Student: This site on the HTH-type transcriptional regulator MgrA mixes nonpolar side chains with charges of both signs, so a binder has to cover greasy surface while satisfying polar neighbours.

The target sequence: MADKYRTNIMSQANLFEDEHNVELLNYLPLRIIATGRFIERRLSEHLQKNYGLSLPSWLVLSALERLGAVSVRELGPVIGLDTVAVSRAVKRLSEADLIKKQEHPRDRRLVRLNLTEDGRVVLRSLEAQLEALEKNLLPQLDVQERIRLGQMMSSIEEHEQSIL

The starting binder: MSETLEEILRALREGYELFFDDGDGSEARLAAFREFLRAFERYEESGGDPEAEAELQAAARDYVVLRRVLRRLARLDDDDDDDRLRRRRR

Structure prediction before any mutation:
């Protein structure tokens, strides 16, 4: 198991190699980044093949379901994408009638986004497949390993105190 | 059998035929179609219970909407590809 992961990571990161590059590939933060890119690509391929949607598009739909009507400016920080990526996803979703634009009740210069009923149907379809998709993306990990990995990622993302 | 149920069964048959004839066999469409069939089985097992009928109608509506939306998204992708090919040829 471990050798298979190590071999795959080394193969994927075989750009501009010398002794320094080999040492960096054993550096855990870079391995996490490389693995994340691999999974992101697999997830994006699935969304494109089965829905014709980008990953940013799915993130926008999910955020709108959770938050209700919000602006493009509010979406970027919530889903971790820059304004260009969010705007591109919003344009595609609007063209497909999965979201709609509406004026903000208190300020007409602010445009809010909301799900359409079609958008809710697409999101329900995606959400119904999440468990199966996770198993297909992470077949090497059993349920306990996935839970533990999630806990470790949460710990990394959350810092209650800096070292001083 | 009510006219509403007969229309649902007609939509099932038409959806099944379009799925195979159309050649657009995305996993999402197939999964939604299977959920519709499961709702139909629950409706039959219940002997036509009103709650099971409502669930069946909702699943049929979701399938029809999803199929329409996925075709729309596919057309938007095709338009983008055609635009790229046109620009390359110029």

How do they meet?

Tutor: Every structure and binding outcome here is a computed prediction, with nothing measured experimentally. The binder's third helix lays V65, L66, V69, L70, L73 and L76 against a target surface that includes Y51, L53, A96, V121 and V122. Its charged residues pair with target R92, D118 and R124. Binder residues 26 to 28, leading into the second helix, meet target N50 and Y51.

Student: Is the interaction likely to be reinforced by E3→M with D82→L?

Tutor: Yes, likely reinforced, and this mutant becomes the parent sequence. Position 3 is in a loop and 82 in the third helix. Neither steadily touches the target before or after, so contacts don't explain the gain.

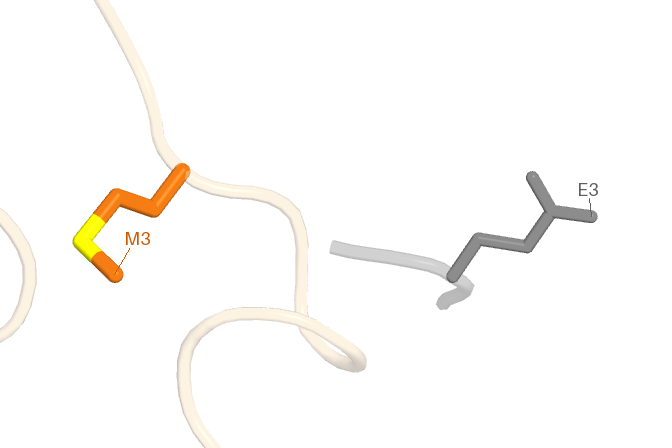
E3→M, with the old binder laid onto the new pose, the old side chain gray and the new orange; target residues, blue in close-ups, are too distant to appear. The close-ups each come from a single predicted structure, whose polar contacts are dashed; only those that persist from model to model count as bonds in the text.

Student: Is binding better after A28→Q with L76→R, or not?

Tutor: It's predicted to be far worse, so the parent sequence stays. A28 rests on target Y51, and L76 on target R92, E95 and A96. The mutant has no reliable placement. Glutamine may crowd Y51, or arginine may repel R92.

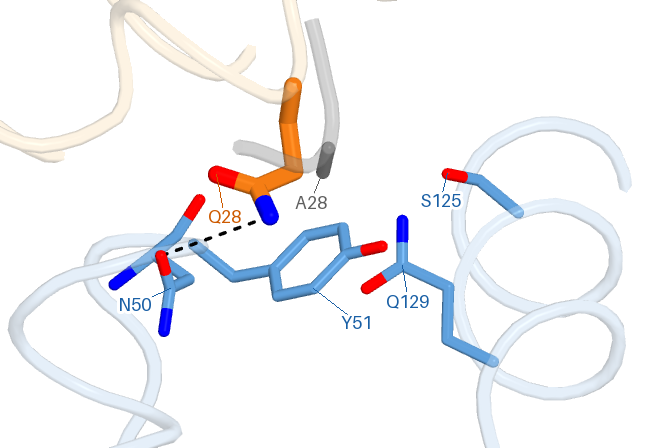
A28→Q beside target N50, Y51, S125 and Q129.

Student: How does S26→V with L66→Y look for binding?

Tutor: Poor; predicted binding deteriorates sharply, and both are dropped. Valine lacks the hydroxyl that hydrogen-bonds to target N50's backbone, and binder E27 also loses its bond to N50. Tyrosine keeps target S125 but trades V122 for Y51. Either change could be responsible.

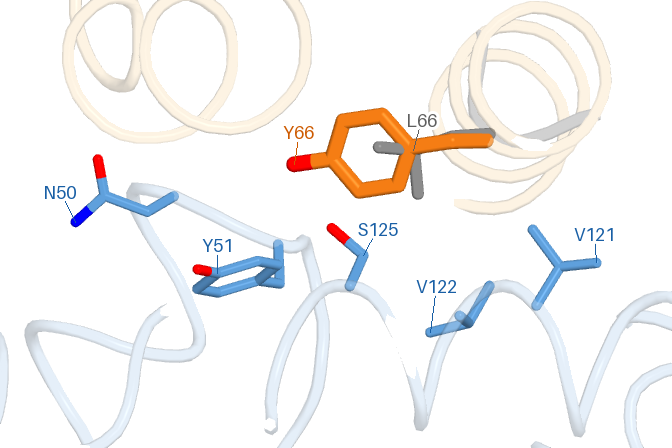
L66→Y among target N50, Y51, V121, V122 and S125.

Student: Is S26→T with L70→S likely to reinforce the interaction?

Tutor: No, it likely undermines it, so neither is kept. Threonine touches target N50 without serine's hydrogen bond, although binder A28 gains one there. Position 70 loses target Y51, and binder D77 its bond to target Q48. A small polar serine probably replaces leucine poorly against an aromatic ring.

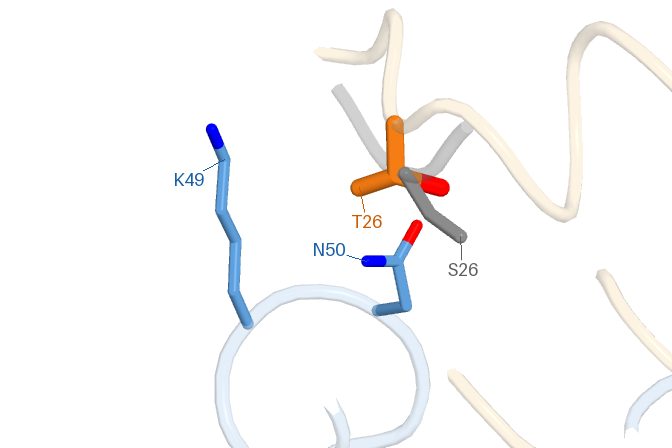
S26→T beside target K49 and N50.

Student: Is binding better after E27→Y with V69→N?

Tutor: No, it's computed to be much worse, and the mutant is discarded. In the parent sequence, E27's backbone bonds to target N50, while V69 nestles against target L98, D118 and V122. No dependable complex emerges afterwards. Burying a polar amide among those nonpolar groups may be costly, though tyrosine could contribute.

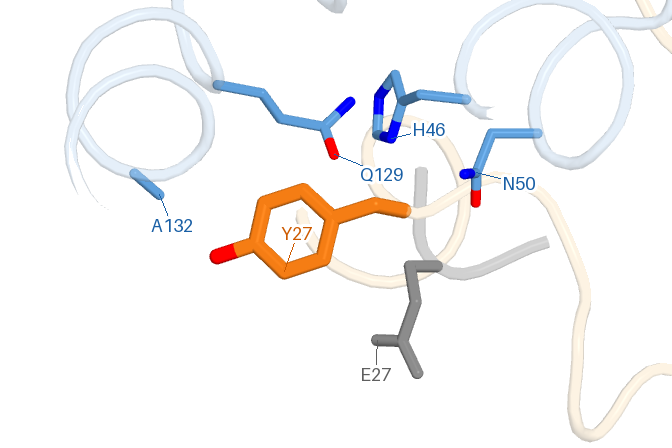
E27→Y, laid onto the earlier design's pose, with target H46, N50, Q129 and A132.

Student: How do L66→K and L70→A look together?

Tutor: Poor; modelled binding falls steeply, so the leucines stay. L66 covers target V122 and S125, and L70 covers target Y51. The mutant's position is uncertain, but adding charge and trimming a neighbour plausibly spoils the helix's nonpolar face.

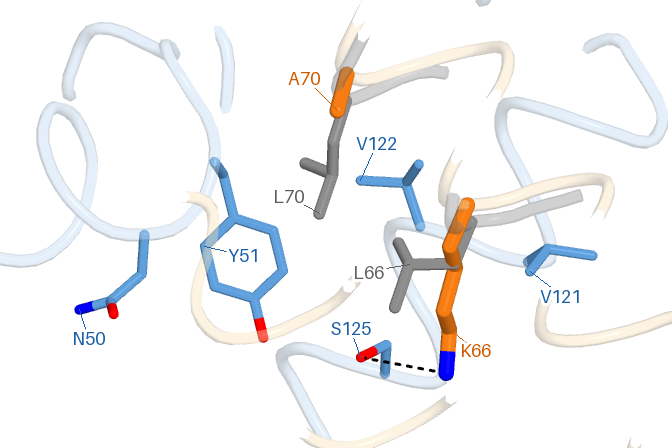
L66→K and L70→A with target N50, Y51, V121, V122 and S125.

Student: Is the interaction likely to be reinforced by S26→N with V69→A?

Tutor: No, likely left about as is, and the parent sequence stands. Asparagine preserves the hydrogen bond to target N50's backbone. Alanine only grazes target L98, D118 and V122, and binder D62 leaves target V121. A new salt bridge from binder R61 to target E117 may compensate.

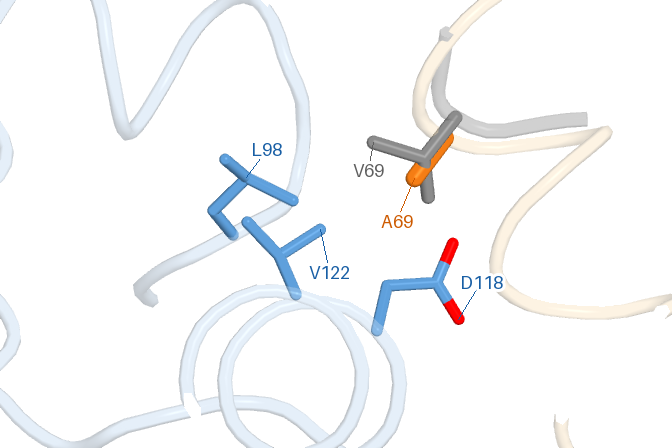
V69→A facing target L98, D118 and V122.

Student: Is binding better after G25→D with S26→N, or not?

Tutor: Better, yes, by prediction, and this becomes the parent sequence. In the loop, glycine has no steady contact, whereas aspartate brushes target K49 and N50. Asparagine retains the N50 bond, and binder A31 gains target Q129. Attraction to K49 or a less flexible loop might help, but neither change appears alone.

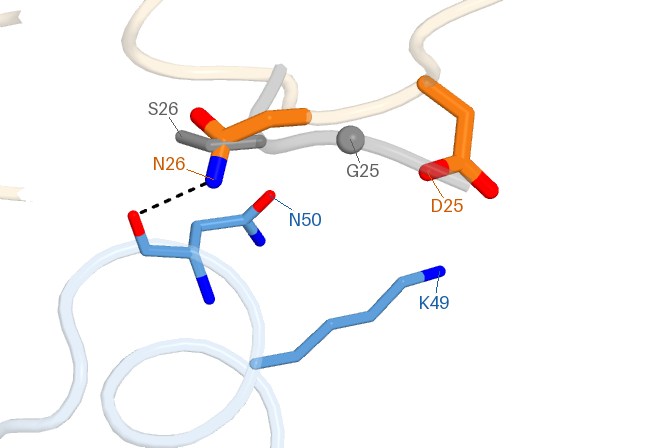
G25→D and S26→N beside target K49 and N50.

Student: How does A58→Q with D81→P look?

Tutor: Unremarkable, with predicted binding about unchanged; neither carries forward. Both third-helix positions start without steady contacts. Glutamine just reaches target R124, and proline touches nothing. Binder L76 and D80 lose target R92 at little apparent cost.

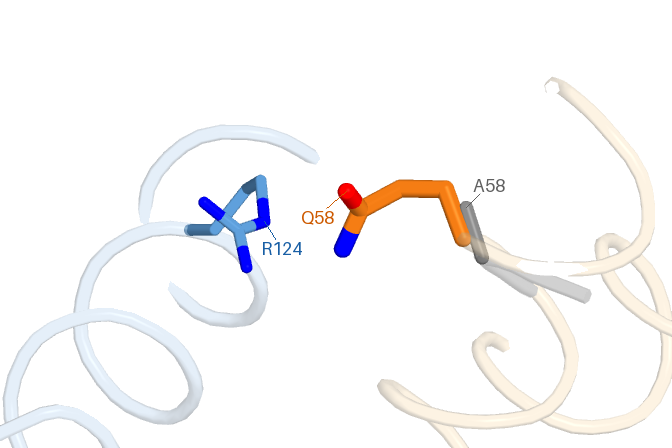
A58→Q near target R124.

Student: Are V65→I and L73→I likely to reinforce the interaction?

Tutor: No, they likely leave it much as is, so the parent sequence remains. Position 65 still meets target D118 and V121, while 73 keeps target L53 and A96 and adds G52. Binder R61 gains target E117 as binder D77 loses target Q48. Similar nonpolar side chains seem to do similar work here.

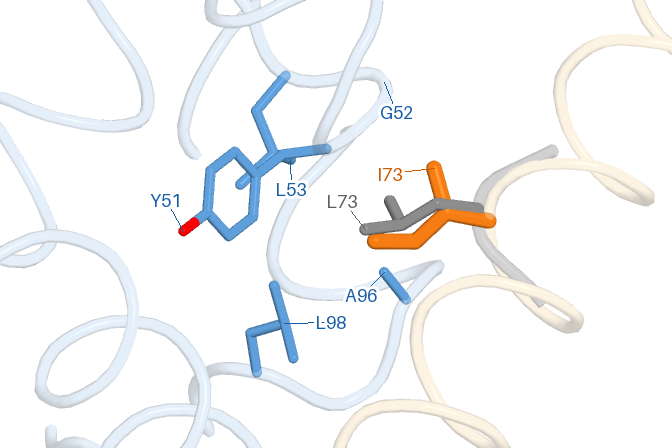
L73→I among target Y51, G52, L53, A96 and L98.

Student: Is binding better after R10→E with L70→F?

Tutor: No, it's expected to be far worse, and both are dropped. Position 10, in the first helix, has no steady contact either way. Phenylalanine gives up leucine's hold on target Y51 and merely skims K49 and N50. Binder E27 and A31 lose their packing against target N50 and Q129, suggesting that the ring fits badly and shifts the second helix.

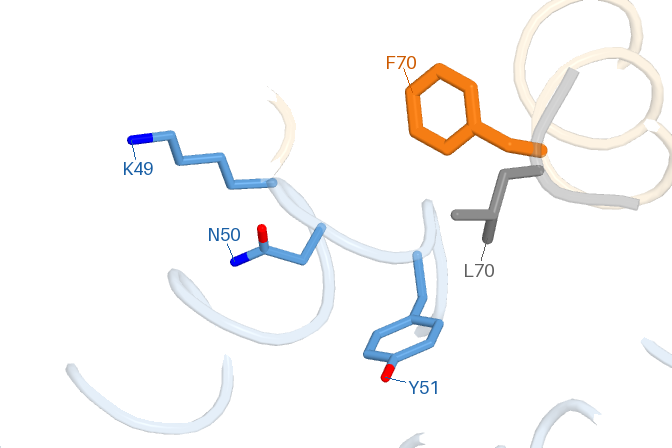
L70→F beside target K49, N50 and Y51.

Student: How does L70→W with L73→Q look for binding?

Tutor: Poor; computed binding deteriorates greatly, and the parent sequence stays. Its leucines meet target Y51, L53 and A96, while the mutant finds no trustworthy arrangement. Tryptophan may be too bulky, or glutamine too polar.

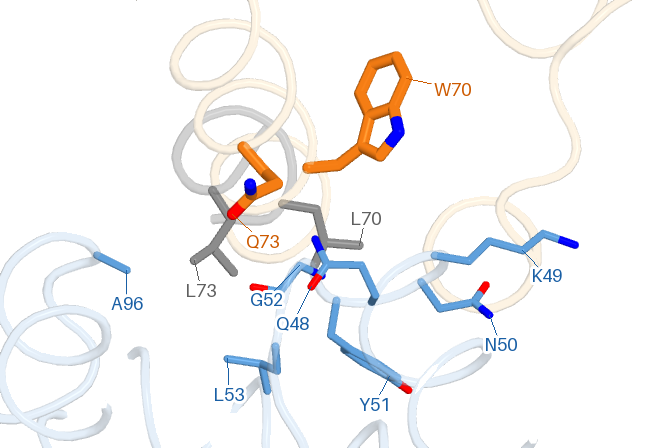
L70→W and L73→Q with target residues including Y51, G52, L53 and A96.

Student: Is the interaction likely to be reinforced by L70→F with L76→K?

Tutor: No, likely severely undermined, so neither is kept. Lysine exchanges leucine's packing against target R92, E95 and A96 for a salt bridge to E95. Phenylalanine again loses target Y51, and the same second-helix contacts vanish. That repetition casts suspicion on phenylalanine without clearing lysine.

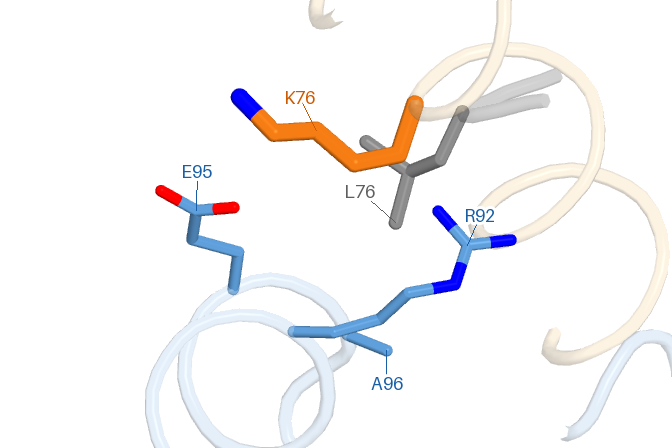
L76→K facing target R92, E95 and A96.

Student: Is binding better after V69→I with D77→N, or not?

Tutor: Not better; it's predicted to be roughly unchanged, and the parent sequence holds. Isoleucine adds target L98 and V121 to valine's current partners, D118 and V122. Position 77, in the third helix, swaps a hydrogen bond to target Q48 and a salt bridge to R92 for hydrogen bonds to R92 and G52's backbone. Extra contacts need not bring a net gain.

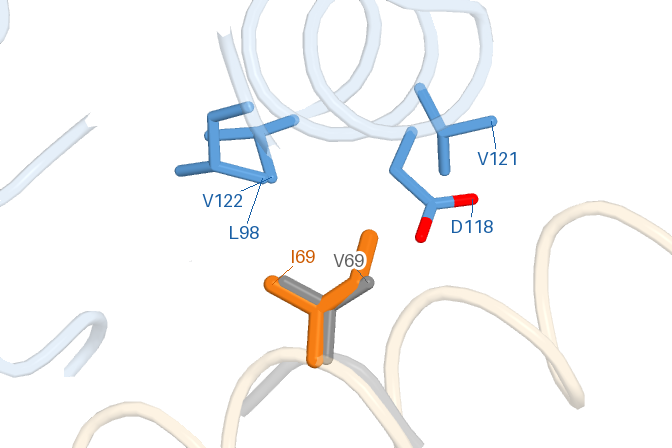
V69→I among target L98, D118, V121 and V122.

Student: How does L70→A with R72→K look?

Tutor: Poor; predicted binding deteriorates, and both are dropped. Alanine no longer reaches target Y51. In the third helix, R72 bonds to target A96's backbone and pairs with D118; lysine instead leans on A96 and pairs with target D97. Either loss could matter, despite new bonds from binder N26 and A28 to target K49 and N50.

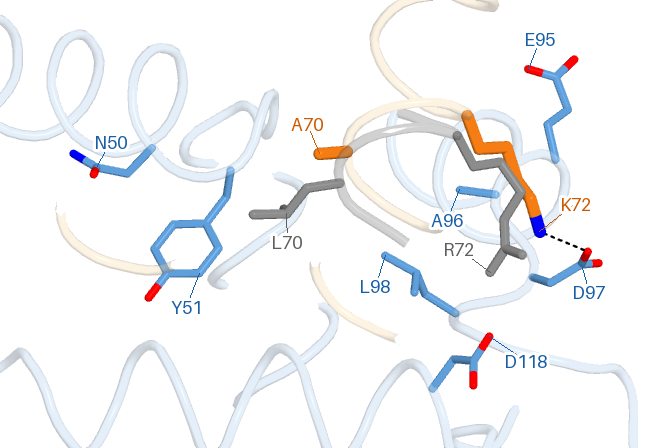
L70→A and R72→K with target residues including Y51, A96, D97 and D118.

Student: Which design comes out best overall?

Tutor: The one carrying E3→M, G25→D, S26→N and D82→L, which is predicted to bind far better than the start.

Its sequence: MSMTLEEILRALREGYELFFDDGDDNEARLAAFREFLRAFERYEESGGDPEAEAELQAAARDYVVLRRVLRRLARLDDDDDLDRLRRRRR

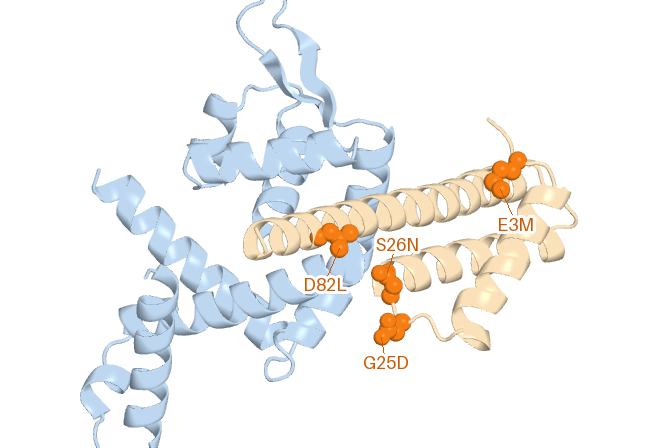
The final complex, with the target pale blue, the binder pale orange and side chains that differ from the start as orange spheres.

Student: What does this target want from a binder?

Tutor: The predictions favor an aliphatic stripe at binder positions 65, 66, 69, 70, 73 and 76. Leucine at 70, against target Y51, looks especially important: every mutant replacing it fares worse, though each has a second change. Isoleucine appears tolerated at 65, 69 and 73, as does alanine at 69.

Around that stripe, the favored design pairs binder D62 with target R124, binder R68 and R72 with target D118, and binder D77 and D80 with target R92. At 26, serine or asparagine bonds to target N50's backbone, with the binder's D25 and N26 combination doing best.

With the caution that paired changes share blame, the predictions argue against polar, charged or aromatic replacements within the stripe, branched valine or threonine at 26, and larger side chains at 27 and 28.